# Reading a minibinder interface on a DUF2493 protein

The starting design is an 80-residue minibinder that rests helices 2 and 3 against a DUF2493 domain-containing protein from Cytophagales.

Target: MQIFICIFTIETDKNTMKTALLASRHLTKPEHYEKIKVALQELGTTHVLHGAEGAGKEHAQTWAKETGNAETGYAPDWSTHGRAAGPIRGKKLIADADNCLALWDGKSPGTRHELAEARRQGKRVKLLLE

Starting design: SREMEEILSIIRNEANPKDKEEEEMFVNTVEKFFELPVEEMEDFMKQILKKFREKGAFTEGQLERIRELLERHIEKRKNQ

Here is the predicted structure of the unmutated complex.
């Protein structure tokens, strides 16, 4: 029997999924983490990008530790941008992601702004209301 | 004339939010619903109704009316 060698295009990108975690800063409870974990699994996430502060940082670090997957923090550059550091950091964070997961308390203006930015950039956003 | 205005009236004039912050949260989430693409509206509507019920600020009749208004808007969007 001859071995048939087929040239297959291997889509390495389908096994790599970077998700921007956009979480309102005070949503630190275990039930918030459980919803994030389920949503990241549904998105096929292998790498979480986050804002290096608040609930998003805490949950991303916990998730990465539990799954063995990657996380990357994006710290605001206050010395360069002053009050604009957060929005500028958020824009860069979203730009580097394949999709976004937002966990919004319905109140946070920062999360609302990041939601709008993600949509402006054409990123797919999974929105969870907490 | 819009479903949004009637829902906001229920929130502001009939519901019993715990404080001003909770009322603003209800308003913000409804405003967000009306900004969404139509294909995202049904899932977010379910989240809104679950959240509003959990907060205890609405009677079941008020929640049913809010559901009717959200669903009416979704149907209008599907027919556009």
């Amino acid at each position: 029997m001859q071995i048939f060698i087929c040239i297959f295009t291997i889509e390495t990108d389908k096994n790599t999924m970077k998700t921007a975690l956009l979480a309102s800063r005070h949503l630190t409870k275990p039930e918030h983490y459980e919803k994030i974990k389920v949503a990241l699994q549904e998105l096929g996430t292998t790498h979480v990008l986050h804002g290096a502060e608040g609930a998003g940082k805490e949950h991303a670090q916990t998730w990465a530790k539990e799954t063995g997957n990657a996380e990357t923090g994006y710290a605001p550059d206050w010395s360069t941008h002053g009050r604009a550091a957060g929005p500028i950091r958020g824009k860069k964070l979203i730009a580097d992601a394949d999709n976004c997961l937002a966990l919004w308390d319905g109140k946070s203006p920062g999360t609302r702004h990041e939601l709008a930015e993600a949509r402006r950039q054409g990123k797919r956003v999974k929105l969870l209301l907490e | 004339s819009r479903e949004m205005e009637e829902i906001l009236s229920i929130i502001r004039n009939e519901a019993n939010p715990k404080d001003k912050e909770e009322e603003e949260m209800f308003v913000n989430t409804v405003e967000k619903f009306f900004e969404l693409p139509v294909e995202e509206m049904e899932d977010f509507m379910k989240q809104i109704l679950k959240k509003f019920r959990e907060k205890g600020a609405f009677t079941e009749g008020q929640l049913e009316r809010i559901r009717e208004l959200l669903e009416r808007h979704i149907e209008k969007r599907k027919n556009q």

Helix 2 covers the target's W104, its G106–K107 loop and R112. Helix 3 follows the target strand carrying L127 and L129. All structures and outcomes here come from prediction, not experiment.

Each candidate makes changes to the binder and is compared with the parent sequence, the best design up to that point.

## 1. L36->S

Q: L36, in a binder loop, only grazes target R119. What does serine do here?

A: The candidate is predicted to bind far more weakly, with no reliable placement on the target. So slight a contact cannot explain this; leucine may support the binder's own fold.

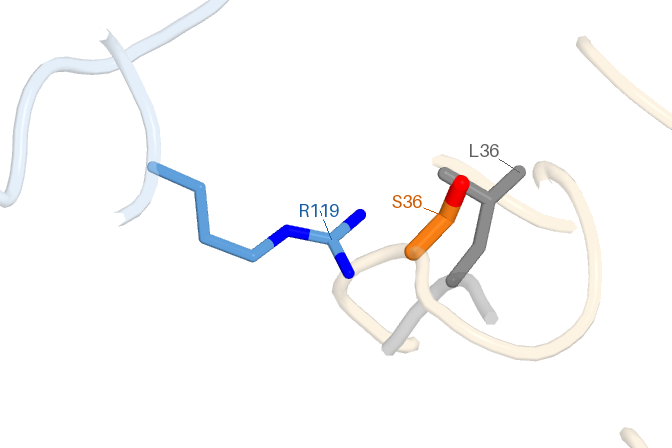
L36->S near target R119, with the old side chain gray, the new one orange and target residues blue. The close-ups each come from a single predicted structure, whose polar contacts are dashed; the text counts only contacts that most of the models share.

## 2. Q47->K

Q: Q47, on helix 3, hydrogen-bonds to the backbone of target L127 and L129 and leans on L129. How does lysine compare?

A: It comes out far behind in the prediction, and its docking is uncertain. Glutamine's amide both donates and accepts hydrogen bonds, which probably suits an exposed strand edge. Lysine's amine only donates.

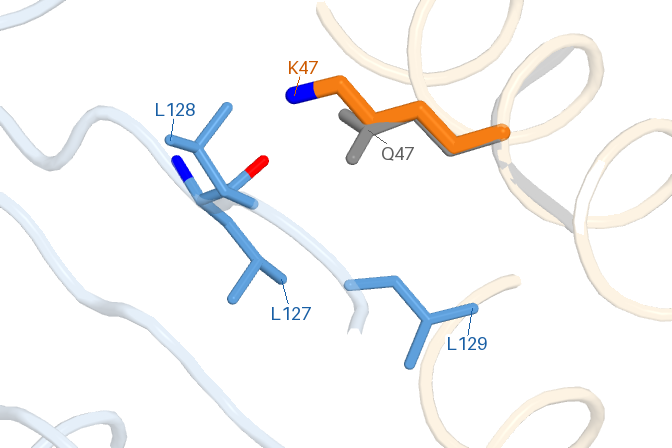
Q47->K, overlaid on the parent's pose, beside target L127, L128 and L129.

## 3. T29->I, M45->K, E60->D

Q: T29, on helix 2, touches target L129, while M45 (helix 3) and E60 (helix 4) have no lasting target contact. What follows from changing all three?

A: A predicted gain, and this candidate becomes the parent sequence. I29 keeps target L129 and adds G106, while K45 and D60 stay off the interface. Extra nonpolar packing is a plausible cause, but no single change can be credited.

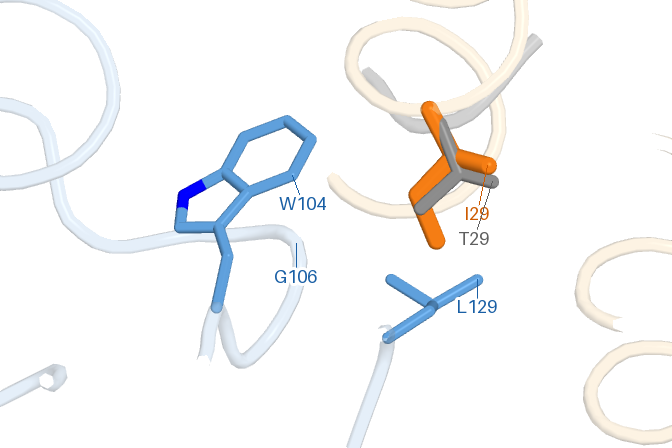
T29->I among target W104, G106 and L129.

## 4. M25->E

Q: M25, on helix 2, lies against target G106 and K107. How does glutamate fare?

A: The predicted loss is large. E25 touches G106 but leaves K107, although binder P37 settles against target R119. Despite the nearby lysine, this spot seems to prefer nonpolar packing to an opposite charge.

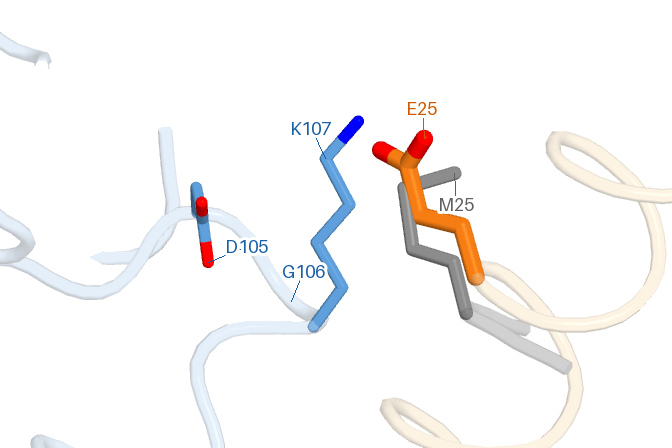
M25->E beside target D105, G106 and K107.

## 5. E24->Q

Q: E24, on helix 2, makes no persistent contact with the target. Does removing its charge matter?

A: The candidate is predicted to bind more tightly and takes over as the parent sequence. Q24 also stays clear of the target, so contacts do not explain the gain.

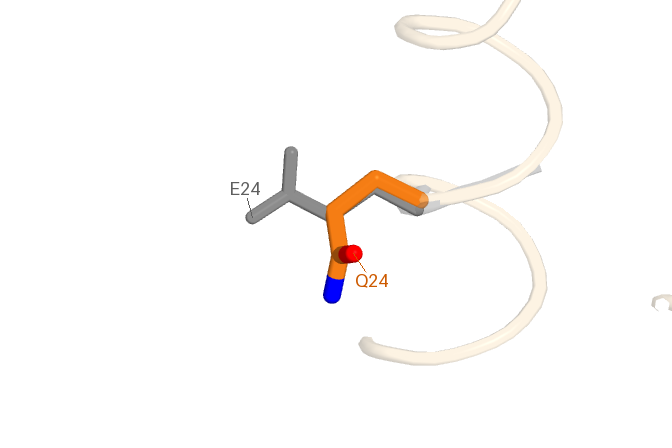
E24->Q, with no target residue near enough to draw.

## 6. E21->Q

Q: E21, on helix 2, touches target K107 and forms a salt bridge with it. What happens with the neutral amide?

A: Predicted binding is about level, and the parent sequence stays. Q21 loses hold of K107, suggesting that this salt bridge contributes little.

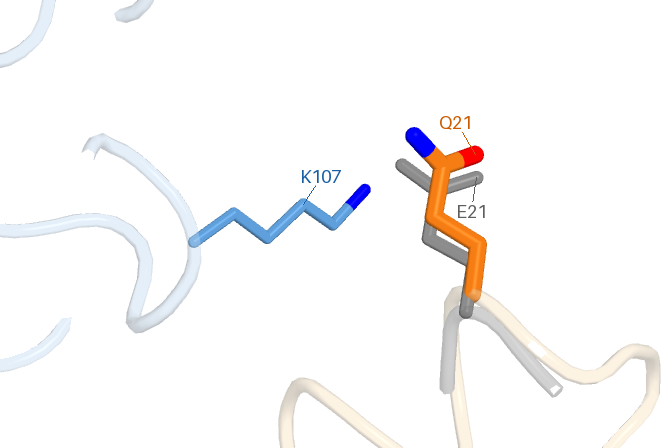
E21->Q near target K107.

## 7. E21->D, P37->K, E40->F

Q: E21 pairs with target K107, loop residue P37 brushes target R119, and E40 on helix 3 forms a salt bridge with R119. What do these changes do together?

A: They leave the candidate far behind in the prediction. D21 and K37 hold no contact, while F40 lies on target R124, V125 and K126. Binder E35 now pairs with target R119, and binder E39 with target R124. The binder may have shifted, but the blame cannot be divided.

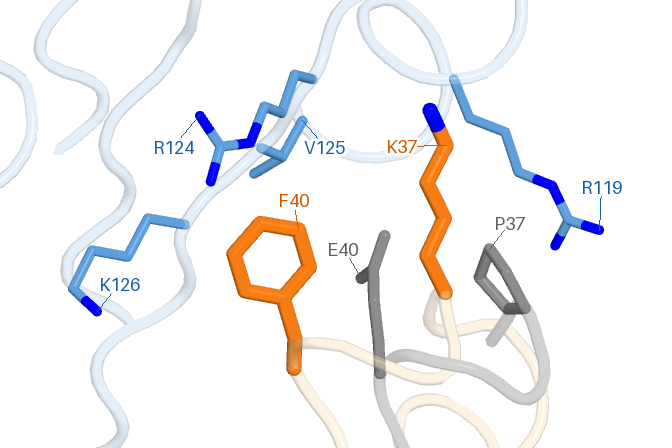
E40->F and P37->K with target R119, R124, V125 and K126.

## 8. N28->L, F44->L, K51->V

Q: N28, on helix 2, touches target W104 and hydrogen-bonds to R112 and the G106 backbone. On helix 3, F44 covers target L127 and L129, while K51 touches target L129 and E130, bonding to the latter's backbone. How do aliphatic replacements perform?

A: The result is a large predicted loss, with no dependable pose. These side chains cannot hydrogen-bond, and leucine offers less surface than phenylalanine. Any of the changes could be responsible.

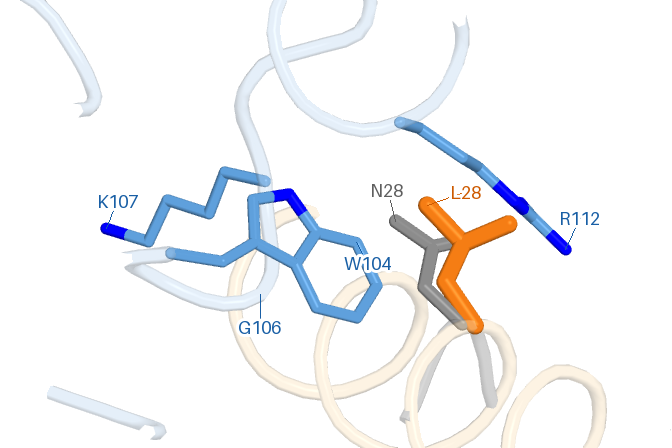
N28->L, overlaid on the parent's pose, with target W104, G106, K107 and R112.

## 9. E31->G

Q: E31, on helix 2, forms a salt bridge with target R112. What if its side chain is removed?

A: The candidate is predicted to bind more weakly. G31 makes no contact, and binder K32 now touches target L115, close to the like-charged R119. The lost charge pair and glycine's tendency to loosen helices may both contribute.

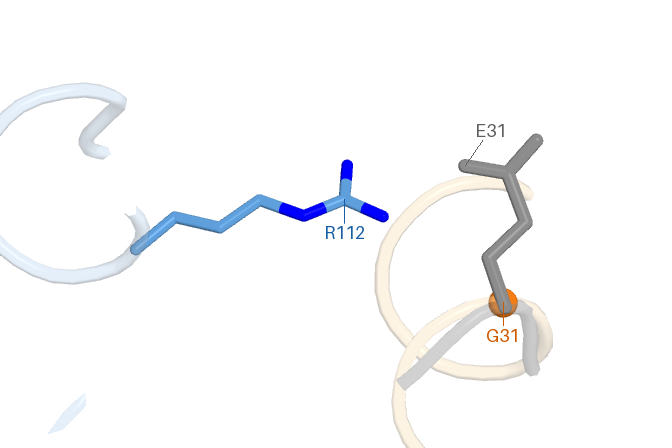
E31->G near target R112.

## 10. E35->R

Q: Binder E35, on helix 2, also pairs with target R112. What does reversing its charge do?

A: Predicted binding weakens sharply. R35 finds no stable partner, and binder K32 again approaches target R119. This arginine-bearing target helix probably repels added positive charge.

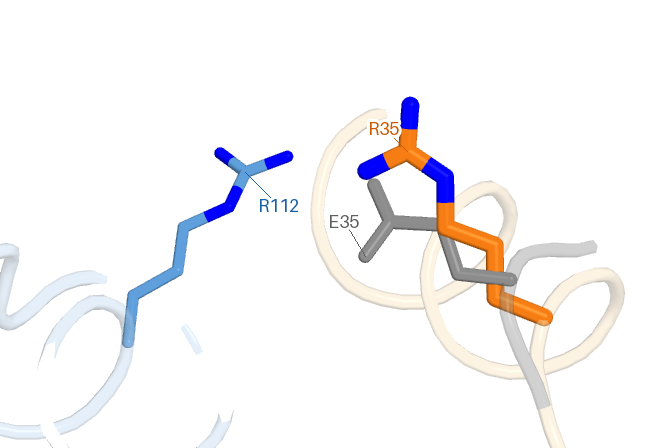
E35->R near target R112.

## 11. N28->R, I48->M, K51->F

Q: N28 sits at target W104, G106 and R112. I48, on helix 3, skims target L129, and K51 holds target L129 and E130. How does this combination compare?

A: It falls far behind in the prediction, without a trustworthy placement. Arginine might crowd the site and repel target R112, and phenylalanine cannot hydrogen-bond, but neither effect is isolated.

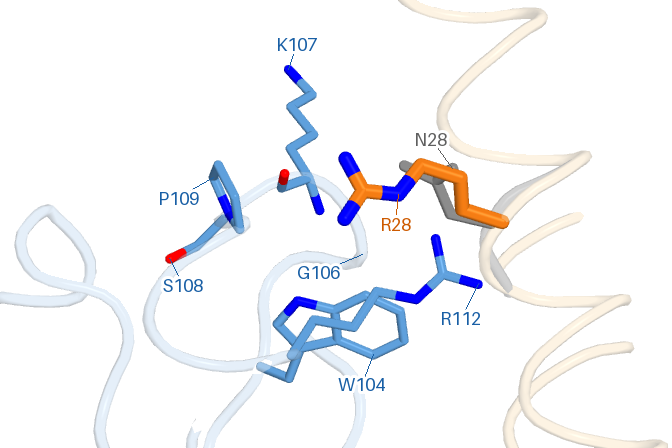
N28->R, overlaid on the parent's pose, with target W104, G106, K107, S108, P109 and R112.

## 12. Q47->M

Q: Q47 bonds to the target backbone at L127 and L129. What does a nonpolar side chain of similar length do?

A: It brings a large predicted loss. M47 rests on target L128 and L129 without the hydrogen bonds, and binder K32 moves against target L115, near R119. Packing apparently cannot replace the amide.

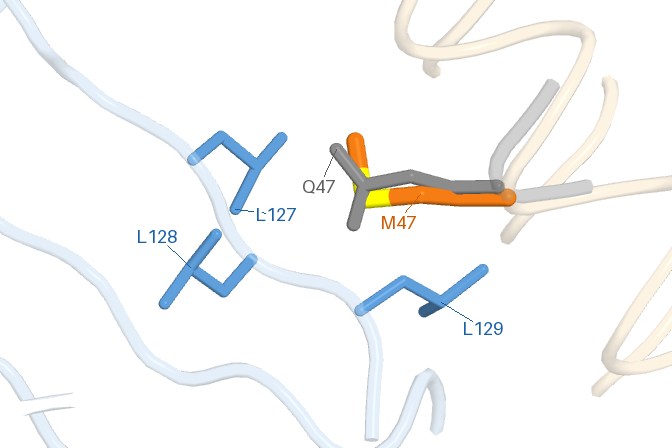
Q47->M beside target L127, L128 and L129.

## 13. K32->V

Q: K32, on helix 2, lies across target W104 and L127. How does the shorter, uncharged valine fare?

A: It comes out ahead in the prediction, giving a new parent sequence. V32 touches target W104 and R112, and binder I29 now reaches W104 too. The likely benefits are snugger packing on the tryptophan and less positive charge near the target's arginines.

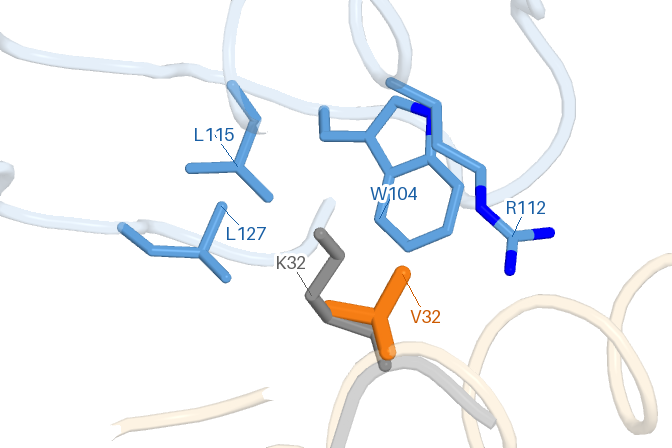
K32->V among target W104, R112, L115 and L127.

## 14. Q47->D

Q: Q47 still bonds to the backbone of target L127 and L129. What does aspartate do in its place?

A: The candidate is predicted to bind more weakly. D47 keeps the packing and hydrogen bond at L129 but loses L127. Shorter and able only to accept hydrogen bonds, it seems a partial substitute for glutamine.

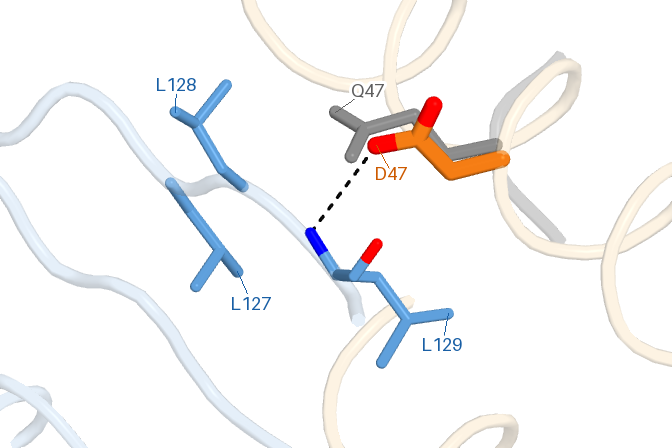
Q47->D beside target L127, L128 and L129.

## 15. P37->G

Q: Loop residue P37 now rests against target R119. What is the effect of glycine?

A: The prediction is essentially unchanged, so the parent sequence stands. G37 scarcely reaches R119 and binder E40 loses its salt bridge there, but the backbone of binder E35 gains a hydrogen bond to R119, perhaps compensating.

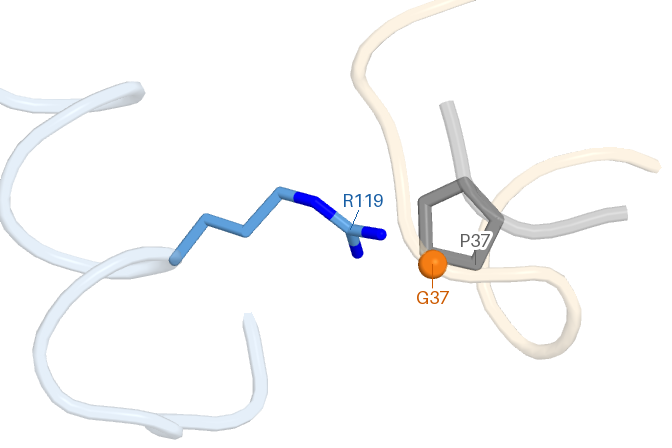
P37->G near target R119.

## 16. E31->D, Q47->Y, K51->R

Q: E31 pairs with target R112, Q47 bonds to the target strand at L127 and L129, and K51 contacts target L129 and E130. What happens when all three change?

A: Predicted binding is far weaker, and no convincing pose emerges. Losing glutamine fits the earlier results at position 47, though the other changes may contribute.

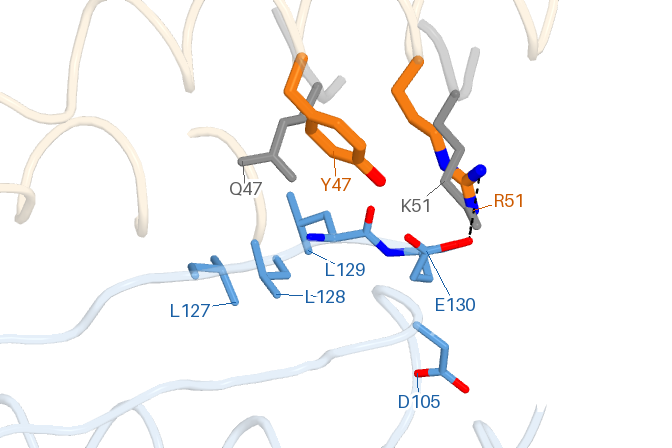
Q47->Y and K51->R with target D105, L127, L128, L129 and E130.

## What this target wants

The best design is candidate 13, which carries E24->Q, T29->I, K32->V, M45->K and E60->D. Its modelled interface is confident, and it is predicted to bind far more tightly than the start.

Final design: SREMEEILSIIRNEANPKDKEEEQMFVNIVEVFFELPVEEMEDFKKQILKKFREKGAFTDGQLERIRELLERHIEKRKNQ

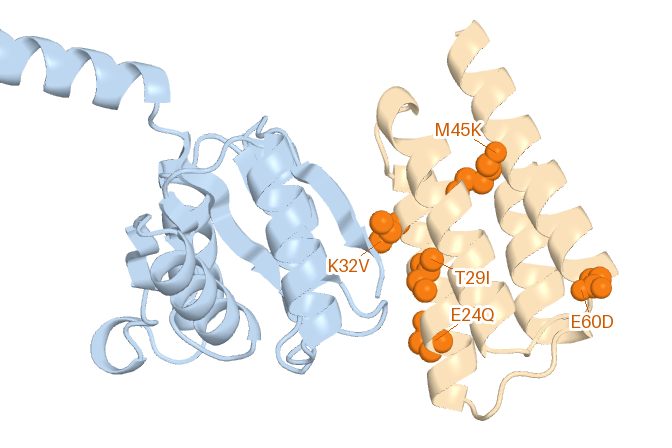
The whole final complex, with the target pale blue, the binder pale orange and side chains that differ from the start as orange spheres.

The predictions favor nonpolar side chains around target W104 and G106: binder M25, V32 and probably I29. They favor glutamine at binder position 47, facing the target's strand backbone, and the acidic binder residues E31 and E35 opposite target R112. Binder L36 is worth keeping despite its slight contact, as is Q24.

Binder N28, F44 and K51 also sit in the interface, supplying an amide at the target loop, an aromatic ring on its leucines and a hydrogen bond at its C-terminus. They change only in groups that lose, so their individual importance is unresolved. Binder positions 21 and 37 appear more tolerant.

The predictions argue against positive charge near the target's arginines, glutamate at binder position 25, glycine at 31, and giving up the backbone hydrogen bonds of Q47.